User: My target is a bacterial antibiotic biosynthesis monooxygenase. Where does my nanobody sit on it?

Target: MFAVIYRFKLKPQQEKSYQQYWRTIVNYFVKHRGAMGCCLHKGEDGLWLAYSRWPDKATRDAAWPGGQAPNENLPIEIKETIRKMQAIRQENQDLEQYDELCFDVVEDLLNFVDA

Starting nanobody: QVQLVESGGGPVEAGGSLRLSCAASGRVNSSYNLAWFRQAPGKEREFLSVLYLSSGTTSIADSVKGRFTMSRDPAKITVYLQMNGLKPEDTAVYYCAAIQAVGGYLSTDPSDYRDWGQGTQVTVSS

Backbone model:
């Protein structure tokens, strides 16, 4: 398994909208592009962390082809959601910025709530 | 807040090659797409290629596939466009552009890009 960690700052007025956009993207990618899900965390001082899971790096890299051949294009609704998220990130360019972190999952000891 | 500086343009004979460079600085990081576009006289900006800095994944336009390749220097925030088999119709101003990615989304629409370089002229003589 392959994990991707995103870190980002959000202003209070952006939080509801960004969370809804994030939910829309995650649901699409889980259903159609091989994503295994995401846990979105709110920390202190406006810091957010998204922990995302994939079967492997190749599956994650292939899921984001955006705007390549027409039969690999994302649906218009998903592209518009991404554009709204990009606009929020542009608005926040003066806030602290973070590199994306990628990991191989060595051991998974998480418990699922369906138990 | 991203600064982009293109270099490597100039005159070249048909069939020749050029390598363009784009050096990025400022508030750029691994969550950015860097892209190449070109604009011929009287035409709209045309997408050529994009690279997502974190993964190194790329997309390249069908019109230049097999002739143009995009790469990066992992030690710097610098991307390259290697252009081979140049034709007179490749004559244009070549632009580097940057945008923060969402996930690994590779943006190919020029209207999505906020940060642009000044451009470098490529002139292909017959």
């Amino acid at each position: 398994m392959f994990a991707v960690i995103y870190r980002f700052k959000l202003k209070p007025q952006q939080e509801k909208s960004y969370q809804q956009y994030w939910r829309t993207i995650v649901n699409y990618f889980v259903k159609h592009r091989g994503a295994m899900g995401c846990c979105l965390h709110k920390g202190e001082d406006g810091l957010w962390l998204a922990y995302s899971r994939w079967p492997d790096k190749a599956t994650r890299d292939a899921a984001w082809p955006g705007g390549q051949a027409p039969n690999e294009n994302l649906p218009i609704e998903i592209k518009e959601t991404i554009r709204k998220m990009q606009a929020i990130r542009q608005e926040n360019q003066d806030l602290e910025q973070y590199d994306e972190l990628c990991f191989d999952v060595v051991e998974d000891l998480l418990n699922f709530v369906d138990a | 807040q991203v600064q982009l500086v293109e270099s490597g343009g100039g005159p070249v004979e048909a069939g020749g090659s050029l390598r363009l460079s784009c050096a990025a600085s400022g508030r750029v990081n691994s969550s950015y797409n860097l892209a190449w576009f070109r604009q011929a006289p009287g035409k709209e900006r045309e997408f050529l290629s994009v690279l997502y800095l974190s993964s190194g994944t790329t997309s390249i336009a069908d019109s230049v596939k097999g002739r143009f390749t995009m790469s990066r220097d992992p030690a710097k925030i610098t991307v390259y466009l290697q252009m081979n088999g140049l034709k007179p119709e490749d004559t244009a101003v070549y632009y580097c552009a940057a945008i923060q990615a969402v996930g690994g989304y590779l943006s190919t629409d020029p209207s999505d890009y906020r940060d642009w370089g000044q451009g470098t002229q490529v002139t292909v003589s017959s």

Expert: It covers the target's helical stretch from Ile82 to Gln90 and the loops around Trp64 and Gln97, with each chain numbered sequentially. All structures and binding outcomes here are computed, not measured. Each variant is built on the best design so far, the reference.

User: How would swapping binder arginine 27 to methionine, serine 59 to arginine, aspartate 109 to proline and arginine 114 to leucine change engagement?

Expert: On the target, Arg27 touches Asp94, Ser59 grazes Gln68, Asp109 salt-bridges Arg83 and Arg114 meets Gln90. Predicted engagement weakens greatly. The pose shifts, and of the new residues only Leu114 holds a contact, with target Ile82. Losing the salt bridge may contribute.

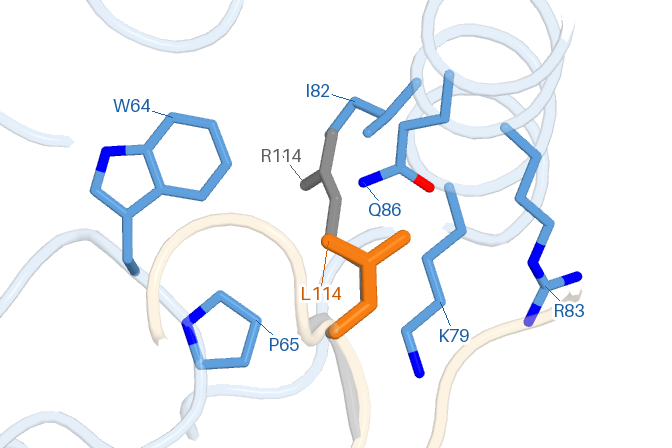
Arginine 114 to leucine near target Ile82, with the old binder overlaid on the new pose (old side chain gray, new orange, target blue). These views use one predicted model apiece and draw its polar contacts as dashes; the text follows the consensus of the predictions, so the two can differ.

User: Is tyrosine 52 to histidine with threonine 57 to arginine worth synthesizing for tighter binding?

Expert: Tyr52 hydrogen-bonds to target Glu100, and Thr57 rests against target Asp61. The predictions say yes, and this becomes the reference. His52 makes little contact, but Arg57 bonds to the target backbone at Asp61, Trp64 and Pro65. Its long, donor-rich side chain probably suits those carbonyls, though neither swap is tested alone.

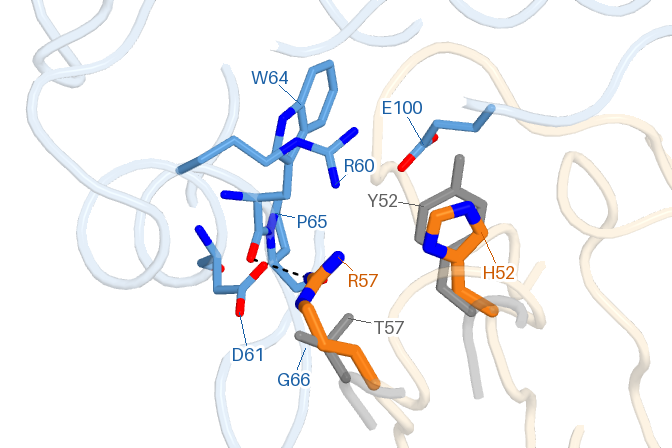
Threonine 57 to arginine and tyrosine 52 to histidine, with target Asp61, Trp64 and Glu100.

User: Is glutamine 100 to proline likely to hurt?

Expert: Gln100 touches target Arg89 and bonds to target Gln97. No, it is predicted to help, and it is carried forward. Pro100 lies against target Arg89 and Gln90, its backbone bonding to Gln86, while binder Asn29 and Ser31 gain hydrogen bonds. Proline's ring may hold CDR3 in a fitting shape.

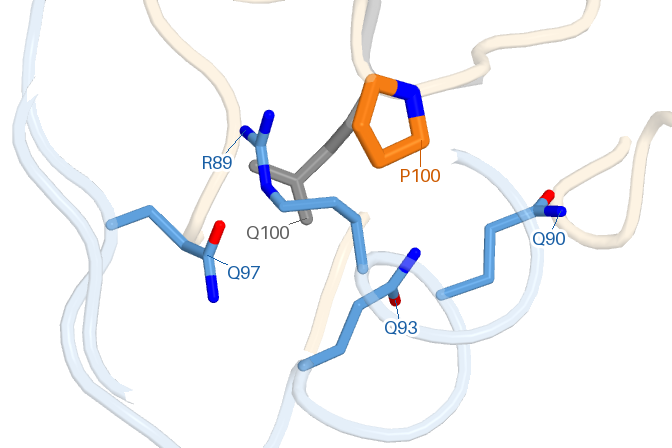
Glutamine 100 to proline beside target Arg89 and Gln90.

User: What happens with tyrosine 32 to asparagine, isoleucine 99 to histidine, tyrosine 105 to isoleucine and leucine 106 to tryptophan?

Expert: On the target, Tyr32 grazes Gln97, Ile99 meets Gln86 and Gln90, Tyr105 nestles among Trp64, Pro65, Leu74 and Ile82, and Leu106 shares a backbone bond with Pro65. Predicted binding falls sharply. No reliable pose emerges, so disrupted hydrophobic packing is only a guess.

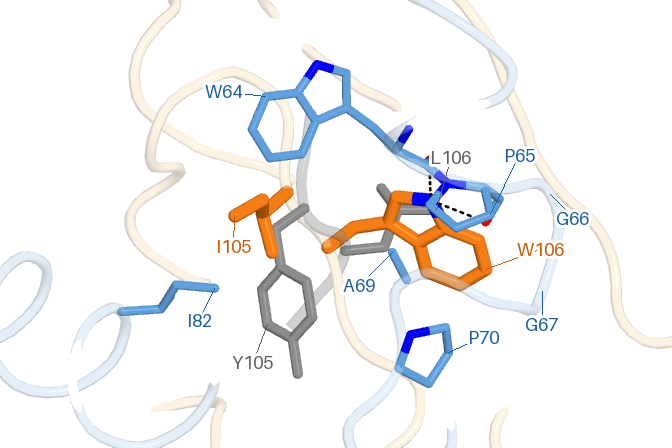
Tyrosine 105 to isoleucine and leucine 106 to tryptophan, with target Trp64 and Pro65.

User: Is asparagine 29 to valine with alanine 101 to glycine worth making?

Expert: Asn29 bonds to target Gln97's backbone, and Ala101's backbone to target Arg89. No, it is expected to bind worse. Val29 touches target Gln97 through Asp99 without that bond, while Gly101 keeps its own. A lost polar group or a looser loop could be responsible.

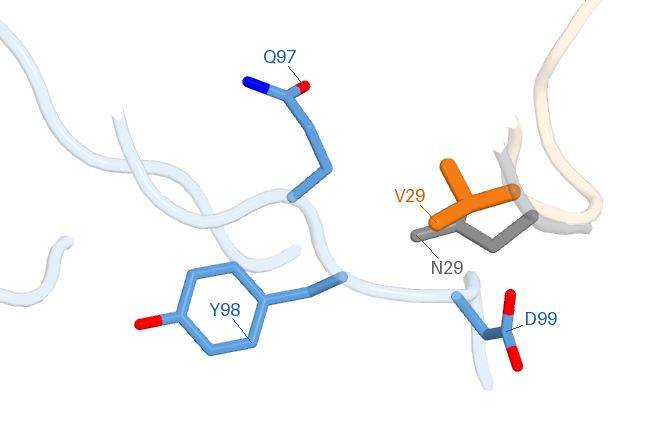
Asparagine 29 to valine along target Gln97, Tyr98 and Asp99.

User: Would arginine 27 to methionine, valine 102 to isoleucine, glycine 104 to serine and serine 107 to glycine hurt?

Expert: On the target, Arg27 bonds to Leu95's backbone, Val102 meets Ile82, Met85 and Gln86, Gly104 skims Trp64, and Ser107 bonds to Gln86. Yes, modelled binding suffers badly. Ile102 keeps its partners and Ser104 bonds to target Arg60, but the bonds lost at binder positions 27 and 107 may matter more.

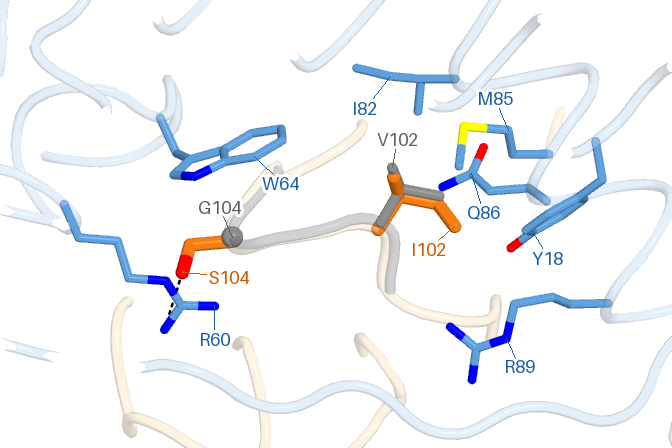
Valine 102 to isoleucine and glycine 104 to serine, with target Arg60, Trp64 and Met85.

User: How does engagement respond to serine 31 to glutamate, glycine 104 to valine, leucine 106 to arginine and aspartate 112 to tyrosine?

Expert: On the target, Ser31 bonds to Arg89 and Tyr98, Gly104 and Leu106 border Pro65, and Asp112 salt-bridges Arg83. Computed engagement is far weaker. Tyrosine cannot form that bridge, but without a dependable pose the cause stays open.

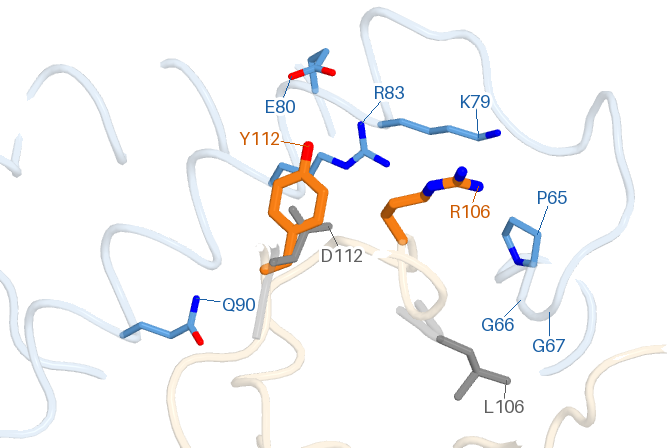
Aspartate 112 to tyrosine and leucine 106 to arginine, overlaid on the earlier pose near target Pro65 and Arg83.

User: Should I make serine 55 to asparagine, serine 59 to asparagine, tyrosine 105 to valine and tyrosine 113 to phenylalanine?

Expert: Tyr105 covers the target's hydrophobic patch, while the others brush target Asp61, Gly66 and Gln90, respectively. No, predicted binding is far worse. The asparagines gain hydrogen bonds, but Val105 falls short of target Leu74, and binder Asn29 and Ser31 lose their earlier bonds. Valine may be too small here.

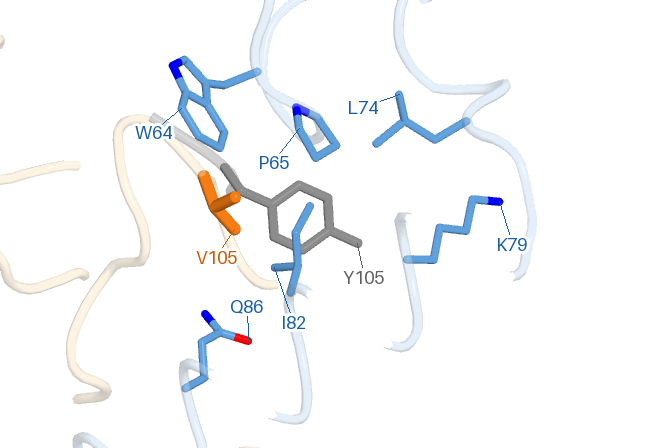
Tyrosine 105 to valine among target Trp64, Leu74 and Ile82.

User: Is there harm in serine 31 to asparagine with proline 100 to glutamine?

Expert: Ser31 bonds to target Arg89 and Tyr98, and Pro100 to target Gln86. Yes, the predicted harm is large. Asn31 makes only glancing contact, and Gln100 regains target Gln97 but loses the Gln86 bond. Since proline helps as a lone swap, its removal probably contributes.

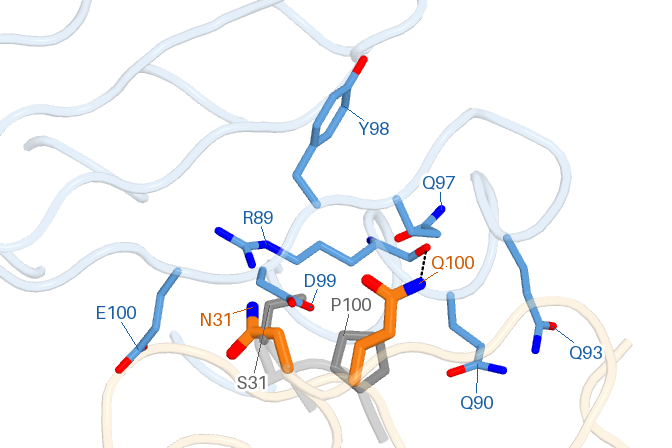
Proline 100 to glutamine and serine 31 to asparagine, around target Arg89 and Gln97.

User: What do isoleucine 99 to tyrosine, glycine 104 to arginine, tyrosine 105 to methionine and tyrosine 113 to tryptophan do?

Expert: Ile99 and, faintly, Tyr113 touch target Gln90; Tyr105 and, faintly, Gly104 touch target Trp64. Modelled engagement drops steeply. The pose is uncertain, so crowding by larger side chains is just one possibility.

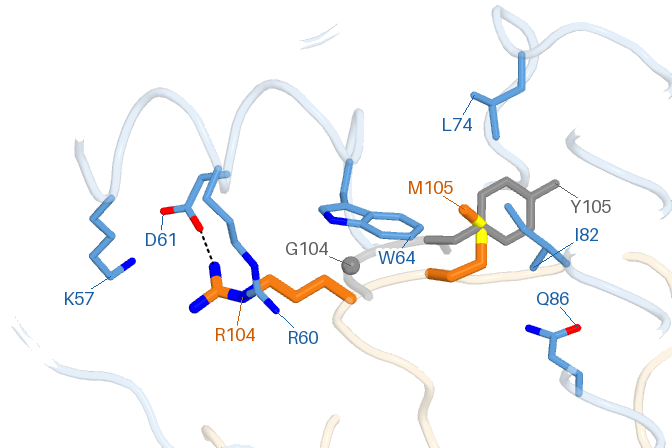
Tyrosine 105 to methionine and glycine 104 to arginine, with target Arg60, Trp64 and Ile82.

User: Do valine 28 to isoleucine, asparagine 29 to serine, serine 31 to asparagine and aspartate 115 to asparagine merit synthesis together?

Expert: Val28 has no steady partner; on the target, Asn29 bonds to Gln97, Ser31 to Arg89 and Tyr98, and Asp115 to Gln93. Yes, predicted binding improves, making this the reference. Ser29 bonds to target Tyr98's backbone, Asn31 rests against target Glu100, and Ile28 and Asn115 make light contact. Binder Tyr32 and Thr58 gain bonds to target Gln97 and Gly67. A better-seated CDR1 may outweigh the bonds given up.

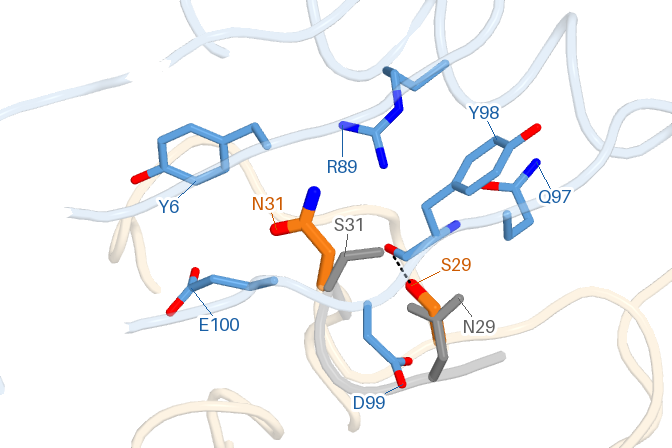
Asparagine 29 to serine and serine 31 to asparagine, along target Gln97 through Glu100.

User: Would serine 30 to asparagine with alanine 101 to asparagine damage the interaction?

Expert: Ser30 bonds to target Asp99 and Glu100, and Ala101 to target Arg89. Yes, severely, by prediction. Both keep their own backbone bonds, but the Glu100 bond goes, and binder Pro100 and Ser107 lose theirs to target Gln86. These positions may have little spare room.

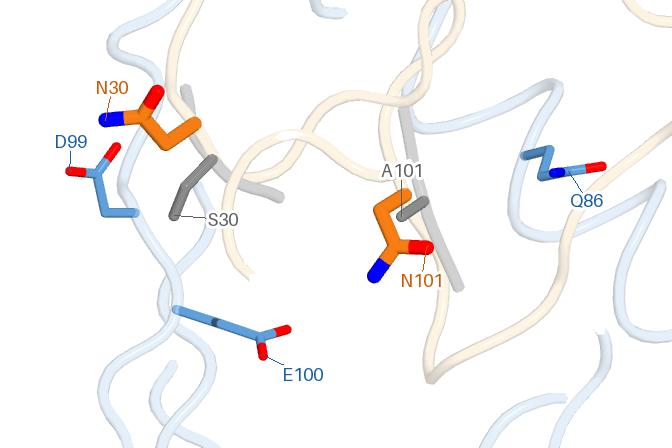
Serine 30 and alanine 101 to asparagine, with target Gln86, Asp99 and Glu100.

User: How would serine 29 to asparagine alone change engagement?

Expert: Ser29 lies along target Gln97 through Asp99, bonding to Tyr98's backbone. Predicted engagement weakens. Asn29 keeps those contacts, but binder Tyr32 loses target Gln97, suggesting that the smaller serine lets its neighbors settle.

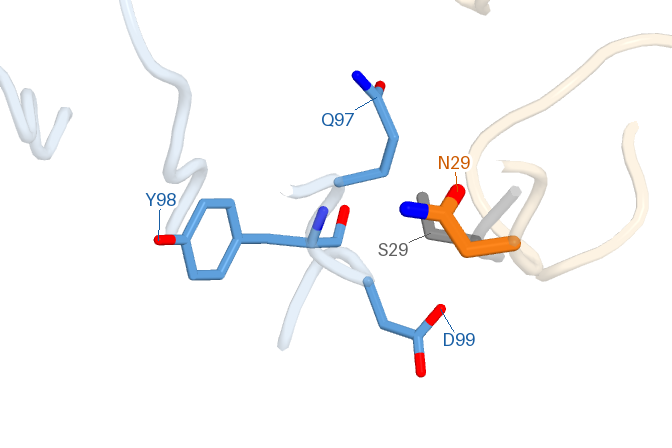
Serine 29 to asparagine beside target Gln97 and Tyr98.

User: Is isoleucine 28 to leucine with isoleucine 99 to glutamine worth trying?

Expert: Ile28 grazes target Gln97, and Ile99 leans on target Gln86 and Gln90. No, expected binding is worse. Leu28 still only grazes, while Gln99 trades that packing for a bond to Gln86, possibly a poor exchange.

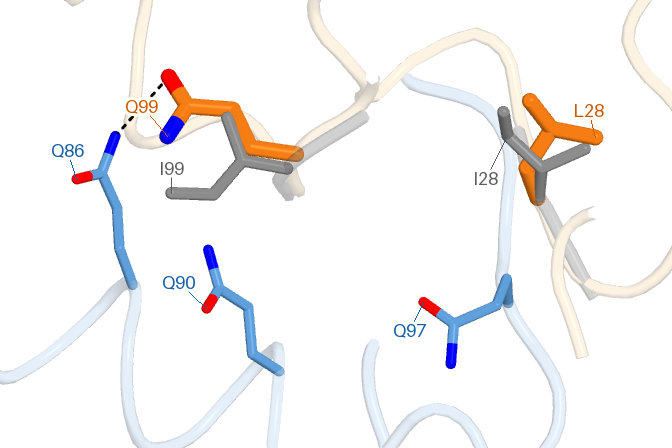
Isoleucine 99 to glutamine and isoleucine 28 to leucine, with target Gln86, Gln90 and Gln97.

User: Will tyrosine 32 to serine, arginine 57 to phenylalanine, proline 100 to glutamate and glycine 104 to phenylalanine hurt?

Expert: On the target, Tyr32 bonds to Gln97, Arg57 to Trp64 and Pro65, and Pro100 to Gln86, while Gly104 skims Trp64. Yes, computed binding declines. Binder Glu100 salt-bridges target Arg89 and Phe104 gains packing, but Ser32 and Phe57 lose their predecessors' bonds, which may cost more.

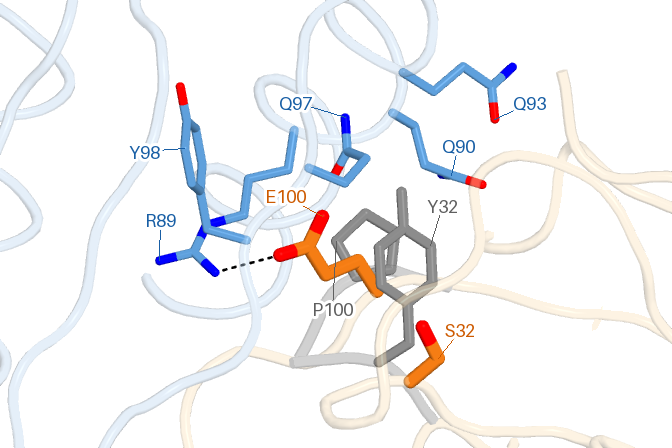
Proline 100 to glutamate and tyrosine 32 to serine, with target Arg89 and Gln97.

User: What effect does serine 111 to aspartate have?

Expert: Ser111 only brushes target Arg83. Predicted engagement is about unchanged, so the reference stays. Asp111 finds no steady partner, and presumably a nearby charge adds little without pairing.

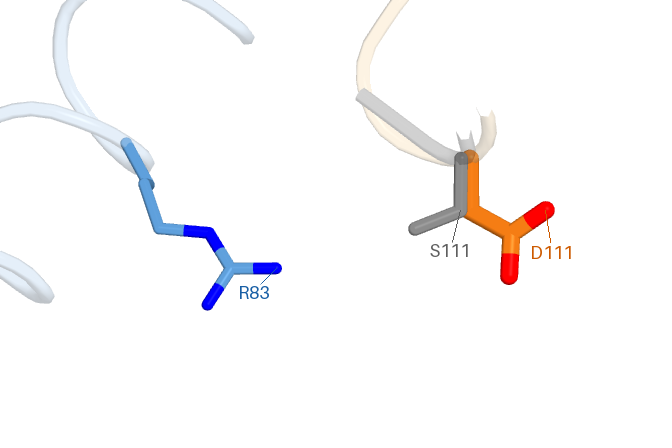
Serine 111 to aspartate near target Arg83.

User: Is isoleucine 99 to arginine worth synthesizing?

Expert: Ile99 sits against target Gln86 and Gln90. No, it is predicted to bind far worse. Arg99 bonds to Gln86, but binder Ser107 and Arg114 lose their bonds to those glutamines. As with glutamine at this position, a polar contact seems a poor substitute for compact nonpolar packing.

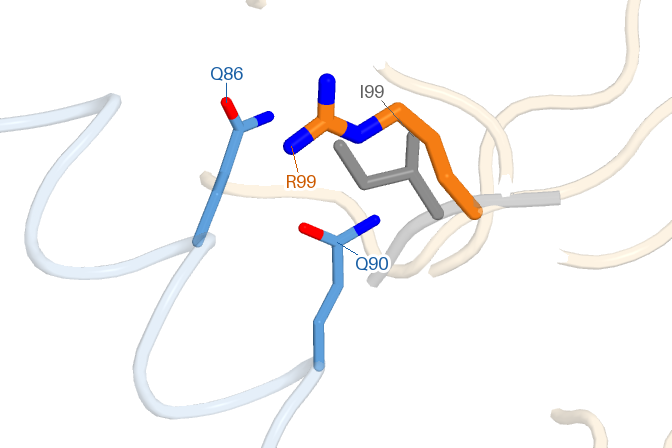
Isoleucine 99 to arginine beside target Gln86 and Gln90.

User: Which design is best overall?

Expert: The one carrying Ile28, Ser29, Asn31, His52, Arg57, Pro100 and Asn115. It is predicted to bind far better than the start, with a confidently modelled interface.

Final nanobody: QVQLVESGGGPVEAGGSLRLSCAASGRISSNYNLAWFRQAPGKEREFLSVLHLSSGRTSIADSVKGRFTMSRDPAKITVYLQMNGLKPEDTAVYYCAAIPAVGGYLSTDPSDYRNWGQGTQVTVSS

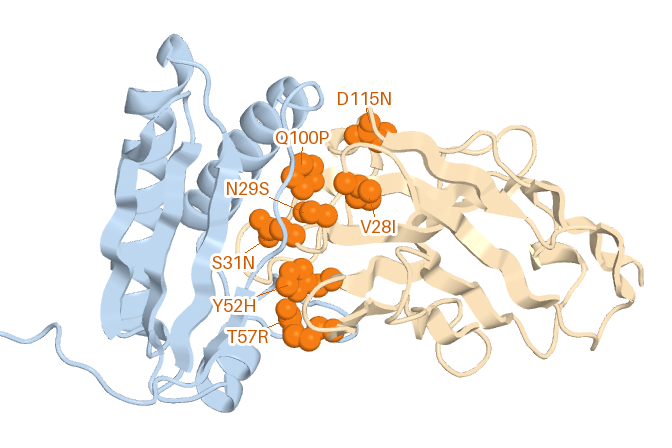
The final complex, with the target pale blue, the binder pale orange and changed side chains as orange spheres.

User: What does this target want from a binder?

Expert: Against the target helix, the predictions favor nonpolar binder Ile99 and Val102, rigid Pro100, small Ala101, a hydroxyl at Ser107, and acidic Asp109 and Asp112 facing target Arg83. Around target Trp64, they favor the binder's aromatic Tyr105 for packing and Arg57 for reaching backbone carbonyls. Along target Gln97 through Glu100, they favor small, polar binder Ser29 and Ser30, supported by Tyr32.

They disfavor long polar residues at binder position 99 and asparagine at 29. Shrinking Tyr105, enlarging Gly104 and removing the salt bridges also look risky, though that evidence comes only from combined swaps.